Researcher: The target is an HTH marR-type domain-containing protein from Paenibacillaceae.

Target sequence: MVRSEHSQHELAIGYIMGMAYRKITALLQHRLKDYDITTEQWSVLHKIYNSDGLIQKEIADRTGKDKPTITRIIDLLESKGLVRKQAGERDRRSFVVFATERGRELICETLPIERGVNEEVKQLMDAEEYEKLVELLQRIHLQLGEESQNKG

Starting minibinder: MSREELERALRAAGRRLVRNGYDEAAEYLFELAYMLKQRDNDRRKAAEYSSQARRLVRDNEGFSREVDALIAAYRRIQQ

Modelled complex:
């Protein structure tokens, strides 16, 4: 038998994507060090800011995080005065989360930092390569999860 | 005005713009402040951000004067 074992990270797409992701987020976290916010918190705040009010399910869907994690992050953001909760009109067990004035200021002020990190990633490749990379990552995100969720 | 003083002035103006509903204009002022912090001397990029900030506040004379003054100070620092 037997095939020789090749390096697993050459064949493990999820491992390679995870390594790249951790590098990018570590850089962003470093650049955000003066703003008292983690990249995880920043990401959630940014989604809330762009949508002018979201319920917890929508935030979970847009960030790819489960509801307990989103609840914890929202509570942290609220404790920092960056978001506020408002009771849902149709479902009292859900609430709509809005960015506060401080939250809007923080996001607007830090967008150049996130853009700068994105530009550093873009500089590693051609514009055509970058566009293709984004397309392929989006395909994985949108298509792979649908089928697995429907099967037991 | 020092580079650091101008950076702080741009951020303060950006925050005032956010408070008054000029979020998009504020983003361009924050971009200019970030360019100063990073010592990014790209003149074309700075001119574009300045132009957009001016355009987005042109309906408010007070903010227009404030943004104009900041842009003028910015150009002096970048030279």
């Amino acid at each position: 038998m037997v095939r020789s074992e090749h390096s697993q990270h050459e064949l493990a797409i999820g491992y390679i994507m995870g390594m790249a992701y951790r590098k990018i987020t570590a850089l962003l976290q470093h650049r955000l060090k003066d703003y008292d916010i983690t990249t995880e918190q920043w990401s959630v705040l940014h989604k809330i800011y762009n949508s002018d009010g979201l319920i917890q399910k929508e935030i979970a869907d847009r960030t790819g995080k489960d509801k307990p994690t989103i609840t914890r992050i929202i509570d942290l953001l609220e404790s920092k005065g960056l978001v506020r909760k408002q009771a849902g009109e149709r479902d009292r067990r859900s609430f709509v989360v809005f960015a506060t004035e401080r939250g809007r200021e923080l996001i607007c002020e830090t967008l150049p930092i996130e853009r700068g990190v994105n530009e550093e990633v873009k500089q590693l490749m051609d514009a055509e390569e970058y566009e293709k990379l984004v397309e392929l990552l989006q395909r994985i995100h949108l298509q792979l999860g649908e089928e697995s969720q429907n099967k037991g | 005005m020092s580079r650091e003083e101008l950076e702080r002035a741009l951020r303060a103006a950006g925050r005032r713009l956010v408070r008054n509903g000029y979020d998009e204009a504020a983003e361009y002022l924050f971009e200019l402040a970030y360019m100063l912090k990073q010592r990014d001397n790209d003149r074309r990029k700075a001119a574009e951000y300045s132009s957009q900030a001016r355009r987005l506040v042109r309906d408010n004379e007070g903010f227009s004067r404030e943004v104009d003054a900041l842009i003028a100070a910015y150009r002096r620092i970048q030279q």

Every structure and outcome here is a computed prediction, not a measurement.

What do E31F and A69R do? The binder's Glu31 lies against the target's Pro112 and Arg115, salt-bridging the latter, while Ala69 has no lasting contact.

Modeller: Predicted binding improves, making this variant the incumbent. Phe31 gives up the salt bridge but covers the target's Leu111 as well as Pro112 and Arg115. Arg69 stays off the target. Elsewhere, binder Asp23 leaves target Cys108, and binder Phe30 leaves Pro112. The ring plausibly suits this nonpolar patch, though neither replacement is isolated.

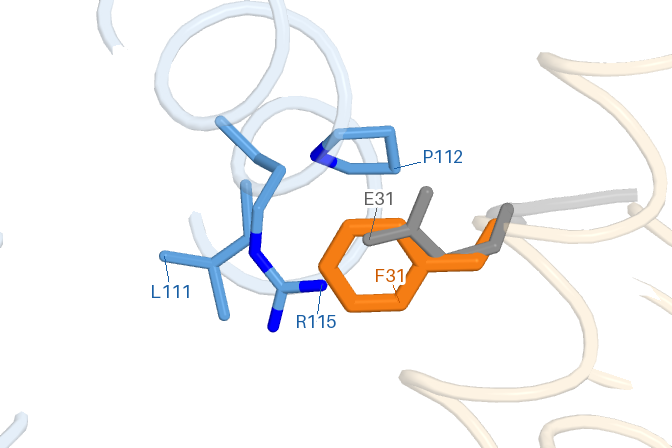
E31F beside target Leu111, Pro112 and Arg115, with the old side chain gray, the new one orange and target residues blue. In every panel, a dashed line is a polar contact in that particular model; the text goes by what most predictions agree on, which may be fewer bonds.

Researcher: What about R11F with F30H? Binder Arg11 grazes target Tyr35 and Glu109, and Phe30 rests on target Cys108 and Glu109.

Modeller: That scores far below the incumbent, with no reliable pose. A polar histidine may cover Cys108 less well, but either replacement could be responsible.

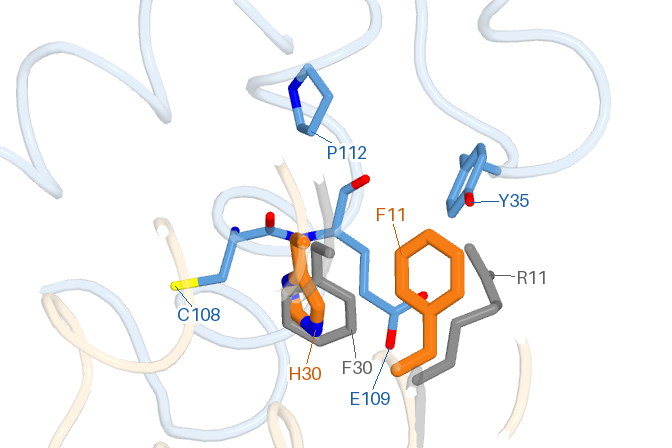
F30H and R11F with target Tyr35, Cys108, Glu109 and Pro112.

Researcher: And R11A with R15N? Next to the lightly engaged Arg11, binder Arg15 lies on target Glu105 and salt-bridges Glu109.

Modeller: The predicted loss is large, and the binder's placement becomes uncertain. Removing these positive charges probably leaves helix 1 poorly matched to the target's glutamates.

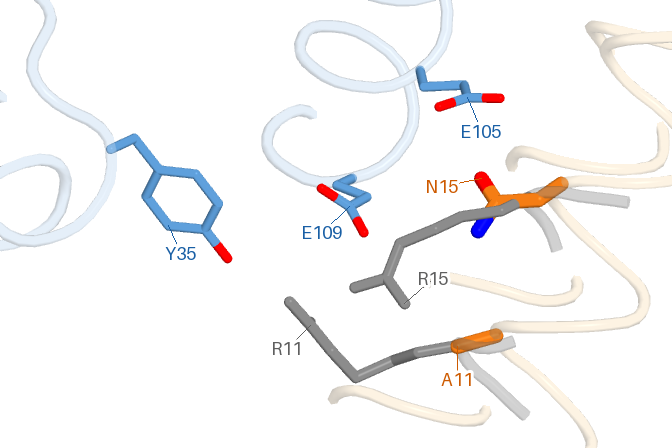
R15N and R11A with target Tyr35, Glu105 and Glu109.

Researcher: Suppose R15N comes with F31M, changing the arginine paired with target Glu109 and the ring over Leu111, Pro112 and Arg115.

Modeller: Predicted binding is sharply reduced, without a trustworthy pose. Asparagine is shorter and neutral, so it cannot reproduce the salt bridge. That is a likely cause, although Met31 may contribute.

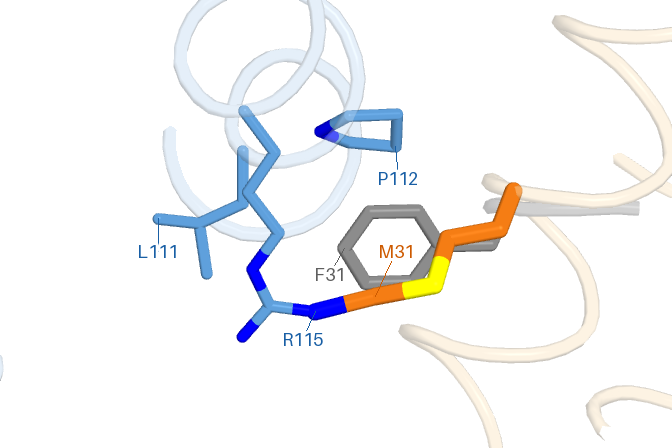
F31M with target Leu111, Pro112 and Arg115.

Researcher: How do V18I and F31V fare? Binder Val18 nestles against target Arg104, Glu105 and Cys108, with a backbone hydrogen bond to Arg104. Phe31 covers the patch around Pro112.

Modeller: They score far below the incumbent, and no clear arrangement emerges. Isoleucine might crowd a snug site while valine covers less of the patch, but the effects cannot be separated.

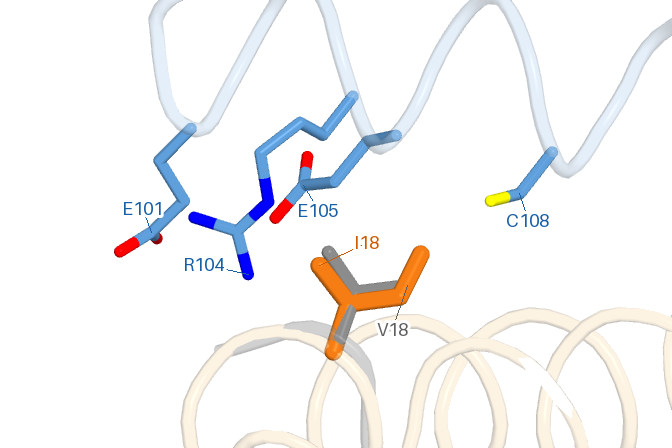
V18I with target Glu101, Arg104, Glu105 and Cys108.

Researcher: What of V18D with Y34F? Val18 sits by target Glu105 and Cys108, and binder Tyr34 leans on target Pro112 and Ile113.

Modeller: A large predicted loss follows, with the pose unresolved. Aspartate would put a negative charge in a close-packed spot beside Glu105. That seems more disruptive than losing Tyr34's hydroxyl, though it is only an inference.

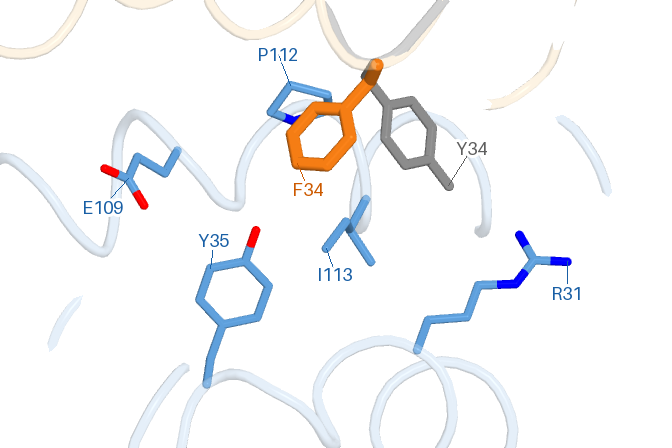
Y34F, overlaid on the earlier design's pose, with target Arg31, Tyr35, Glu109, Pro112 and Ile113.

Researcher: Then R19E with F31S? Binder Arg19 touches target Glu101 and salt-bridges Glu105, while Phe31 spans Leu111, Pro112 and Arg115.

Modeller: Predicted binding is essentially unchanged, so the incumbent stays. Glu19 still touches Glu101, despite sharing its charge and that of nearby Glu105. Ser31 meets Pro112 and hydrogen-bonds to Arg115. Binder Asp23 regains Cys108, while binder Glu27 loses its hydrogen bond to target Tyr49. The new contacts may offset the losses, and neither Arg19 nor Phe31 appears indispensable.

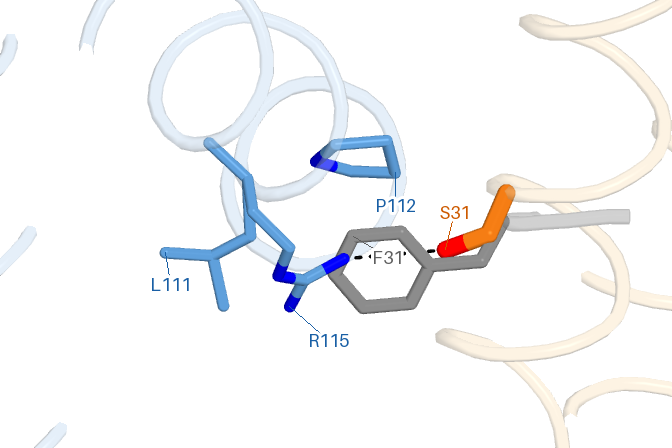
F31S with target Leu111, Pro112 and Arg115.

Researcher: What happens with E27M and F31Y? Glu27 has that bond to target Tyr49 and lies along Cys108 and Leu111, which Phe31 also reaches.

Modeller: This variant scores far below the incumbent. Met27 keeps the packing but not the hydrogen bond, and Tyr31 retains Pro112 and Arg115 but not Leu111. The previous variant lost both of those contacts with no net cost, so they alone don't explain the drop.

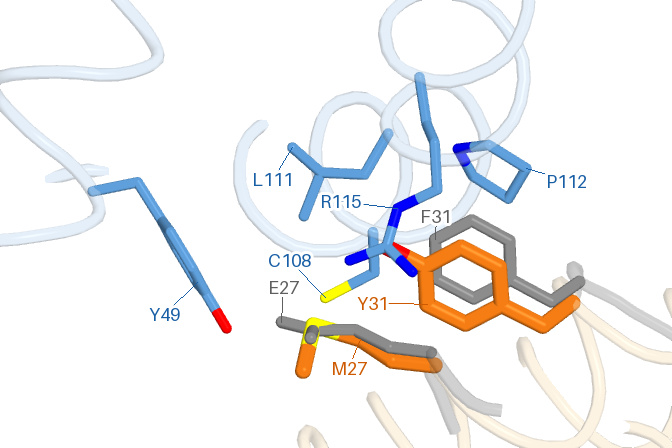
F31Y and E27M with target Tyr49, Cys108, Leu111, Pro112 and Arg115.

Researcher: And F30L with Y34W? The binder's Phe30 covers target Cys108 and Glu109, and Tyr34 covers Pro112 and Ile113.

Modeller: Predicted binding falls steeply, and no dependable pose remains. Both new residues are hydrophobic, so shape may matter: leucine lacks the flat ring, and tryptophan needs more room.

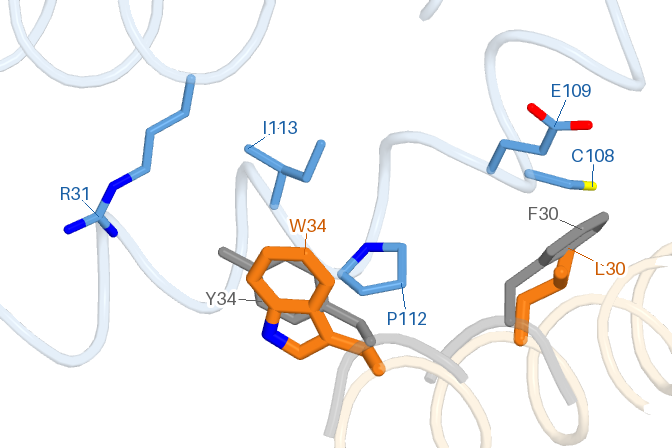
F30L and Y34W with target Arg31, Cys108, Glu109, Pro112 and Ile113.

Researcher: How about R11H with R19N? Arg11 only brushes target Tyr35 and Glu109, whereas Arg19 touches Glu101 and pairs with Glu105.

Modeller: There is a large predicted loss. His11 brushes the same residues, and Asn19 hydrogen-bonds to Glu105. Less positive charge facing an acidic surface could matter, but the variant with Glu19 held level, so the cause is unclear.

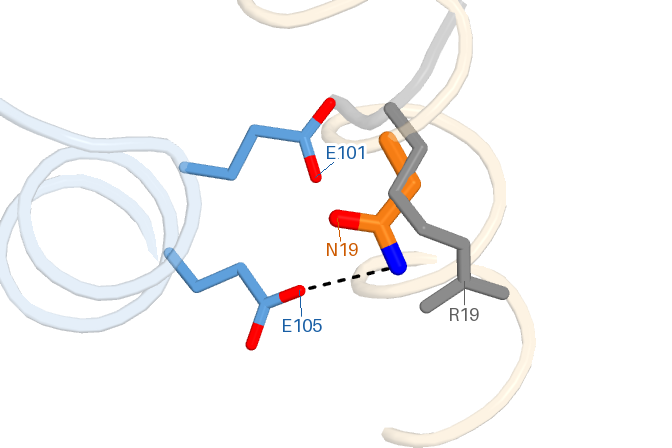
R19N with target Glu101 and Glu105.

Researcher: What if R15M accompanies F31Y? Arg15 lies on target Glu105 and bridges to Glu109, and Phe31 sits over Leu111, Pro112 and Arg115.

Modeller: Predicted binding is reduced. Met15 still rests on Glu105 but cannot form the salt bridge. Tyr31 keeps the old ring's partners, and binder Phe30 regains Pro112. With the packing preserved, the missing charge at position 15 is the likelier explanation.

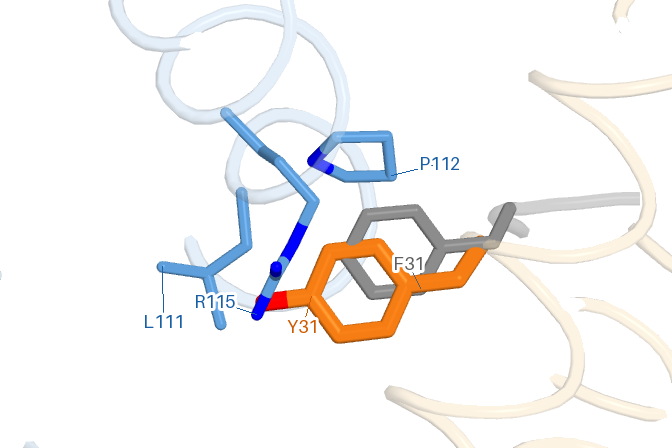
F31Y with target Leu111, Pro112 and Arg115.

Researcher: And R19N with F30H? Arg19 engages target Glu101 and Glu105, and Phe30 lies on Cys108 and Glu109.

Modeller: The pair scores below the incumbent. Asn19 touches Glu101 without bridging to Glu105, while His30 keeps phenylalanine's partners. Histidine can evidently occupy this site, though its polarity may make it a poorer fit.

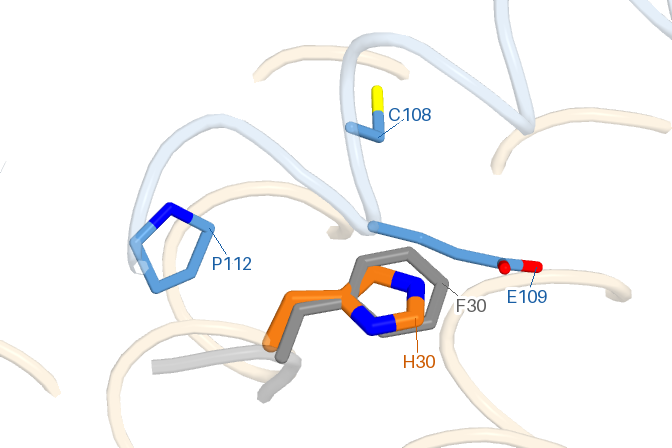
F30H with target Cys108, Glu109 and Pro112.

Researcher: What do F31I and Y34I do? Together, the binder's original rings cover target Leu111, Pro112, Ile113 and Arg115.

Modeller: They bring a large predicted loss. Each isoleucine reaches only Pro112. Binder Glu27 abandons target Tyr49 and Leu111 for a salt bridge to Arg115, and Asp23 picks up Cys108. The shorter, branched side chains probably leave too much of the nonpolar patch uncovered.

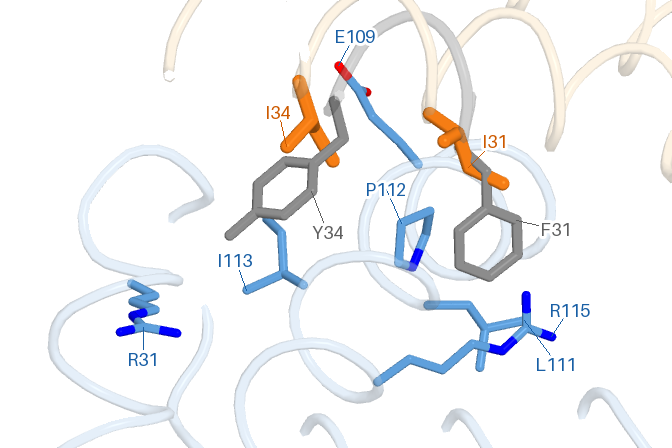
Y34I and F31I with target Arg31, Glu109, Leu111, Pro112, Ile113 and Arg115.

Researcher: How does R11Y with R43K compare? Arg11 skims target Tyr35 and Glu109, and binder Arg43 has no persistent contact.

Modeller: It scores above the incumbent and takes its place. Tyr11 settles against Glu109, Lys43 stays off the target, and binder Asp23 regains Cys108. The ring may make a firmer contact than the flexible arginine did, although an indirect effect of Lys43 is possible.

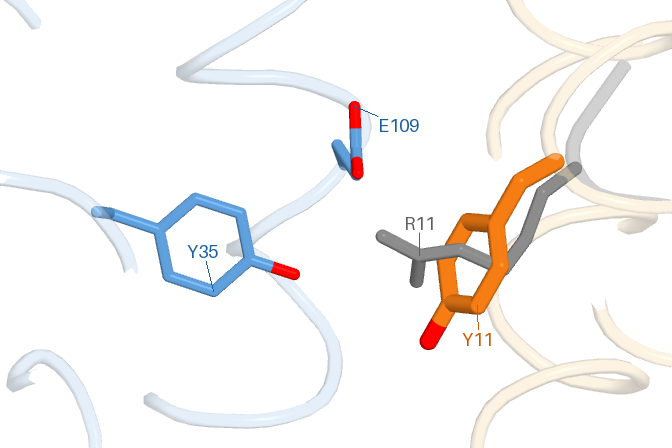
R11Y with target Tyr35 and Glu109.

Researcher: What about E27V and R58G? In the new incumbent, Glu27 lies along target Cys108 and Leu111. Binder Arg58 is in a loop, with no regular contact.

Modeller: Predicted binding is greatly reduced, and the pose is uncertain. Valine is short and less comfortable in a helix, while glycine may loosen the loop. Either could be the cause.

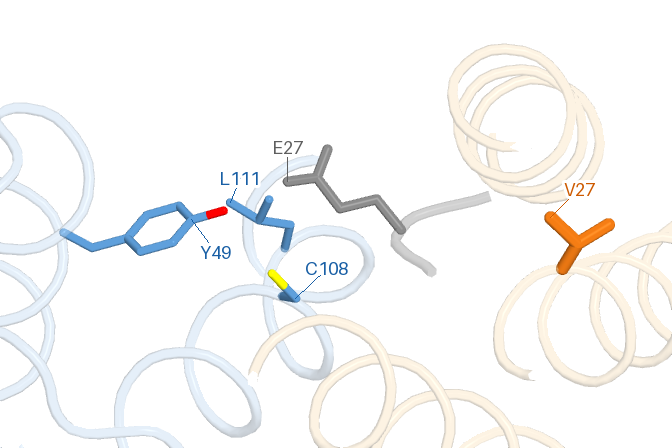
E27V, overlaid on the earlier design's pose, with target Tyr49, Cys108 and Leu111.

Researcher: And F30E with Y49F? Phe30 covers target Cys108 and Glu109, and the binder's own Tyr49, on helix 3, hydrogen-bonds to target Arg115.

Modeller: This scores far below the incumbent, with no convincing placement. Glu30 would bring a like charge up to Glu109, and Phe49 lacks the hydroxyl for that bond. Both plausibly hurt.

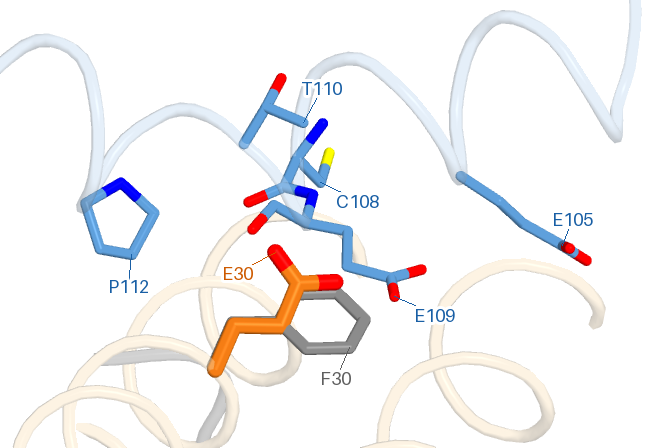
F30E, overlaid on the earlier design's pose, with target Glu105, Cys108, Glu109, Thr110 and Pro112.

Researcher: What of E27D with F30M? Both original residues touch target Cys108, with Glu27 also reaching Leu111 and Phe30 reaching Glu109.

Modeller: The predicted loss is large, and no firm pose is found. Aspartate keeps the charge but shortens the reach, and methionine trades a rigid ring for a flexible chain. Packing around Cys108 may suffer from either.

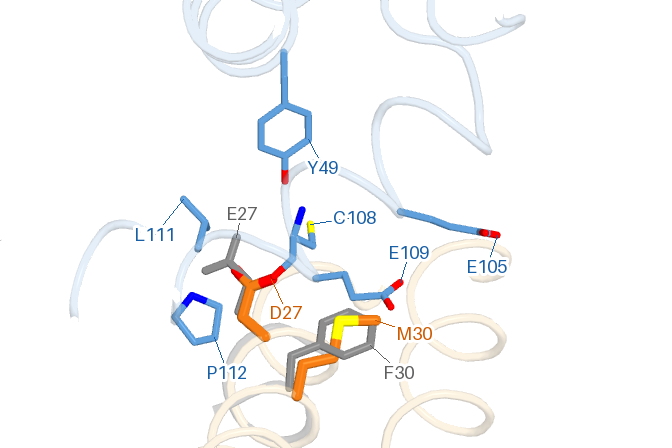
E27D and F30M, overlaid on the earlier design's pose, with target Tyr49, Glu105, Cys108, Glu109, Leu111 and Pro112.

Researcher: And Y28Q with Q38T? Tyr28 and Gln38 are on the binder's helix 2, and neither consistently touches the target.

Modeller: They give a predicted gain and are carried forward. Neither Gln28 nor Thr38 makes a lasting contact, so the interface does not explain the improvement.

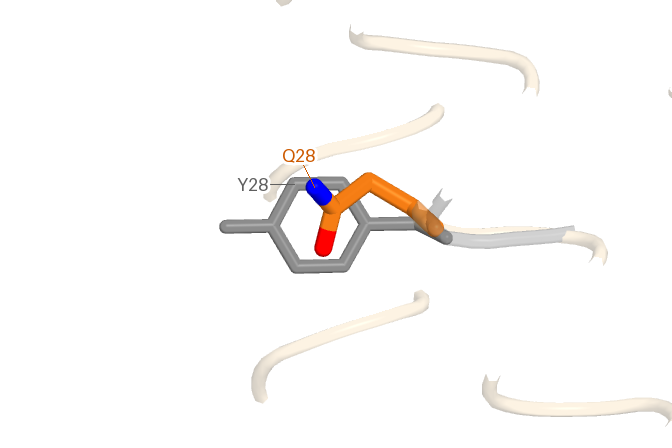
Y28Q, with no target residue near enough to be drawn.

Researcher: Which design is best overall?

Modeller: This one, combining E31F, A69R, R11Y, R43K, Y28Q and Q38T. It scores far above the start, and its predicted interface is confident.

Final sequence: MSREELERALYAAGRRLVRNGYDEAAEQLFFLAYMLKTRDNDKRKAAEYSSQARRLVRDNEGFSREVDRLIAAYRRIQQ

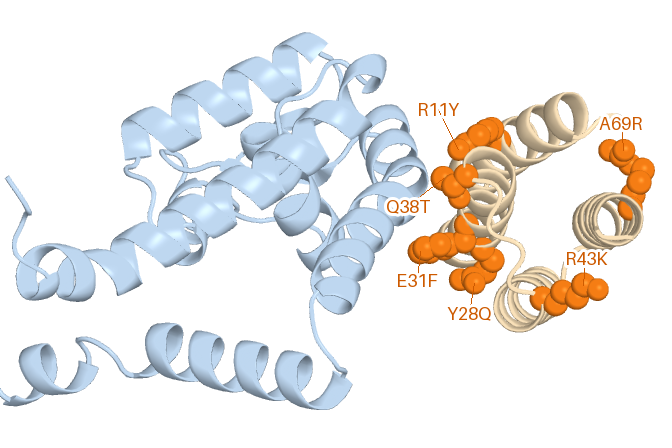
The final complex, with the target pale blue, the binder pale orange and side chains that differ from the start as orange spheres.

Researcher: What does this target want from a binder?

Modeller: Since replacements come in pairs, individual preferences are tentative. On the binder's helix 1, the predictions favor Tyr11 against target Glu109, a long positive Arg15 paired with that same glutamate, and a compact, nonpolar Val18 by Arg104, Glu105 and Cys108. Binder Arg19 pairs with Glu105 but seems more negotiable.

On helix 2, they favor Asp23, bonded to target Tyr49 and Arg104, and Glu27, long enough to lie along Cys108 and Leu111. The aromatic Phe30, Phe31 and Tyr34 cover the target from Cys108 to Arg115, although serine at 31 is tolerated in one pairing. The binder's Tyr49 adds a hydrogen bond to Arg115.

The predictions argue against removing the charge at binder position 15, placing acids at 18 or 30, shortening 27, or reshaping the rings at 30 and 34, even with other hydrophobic residues.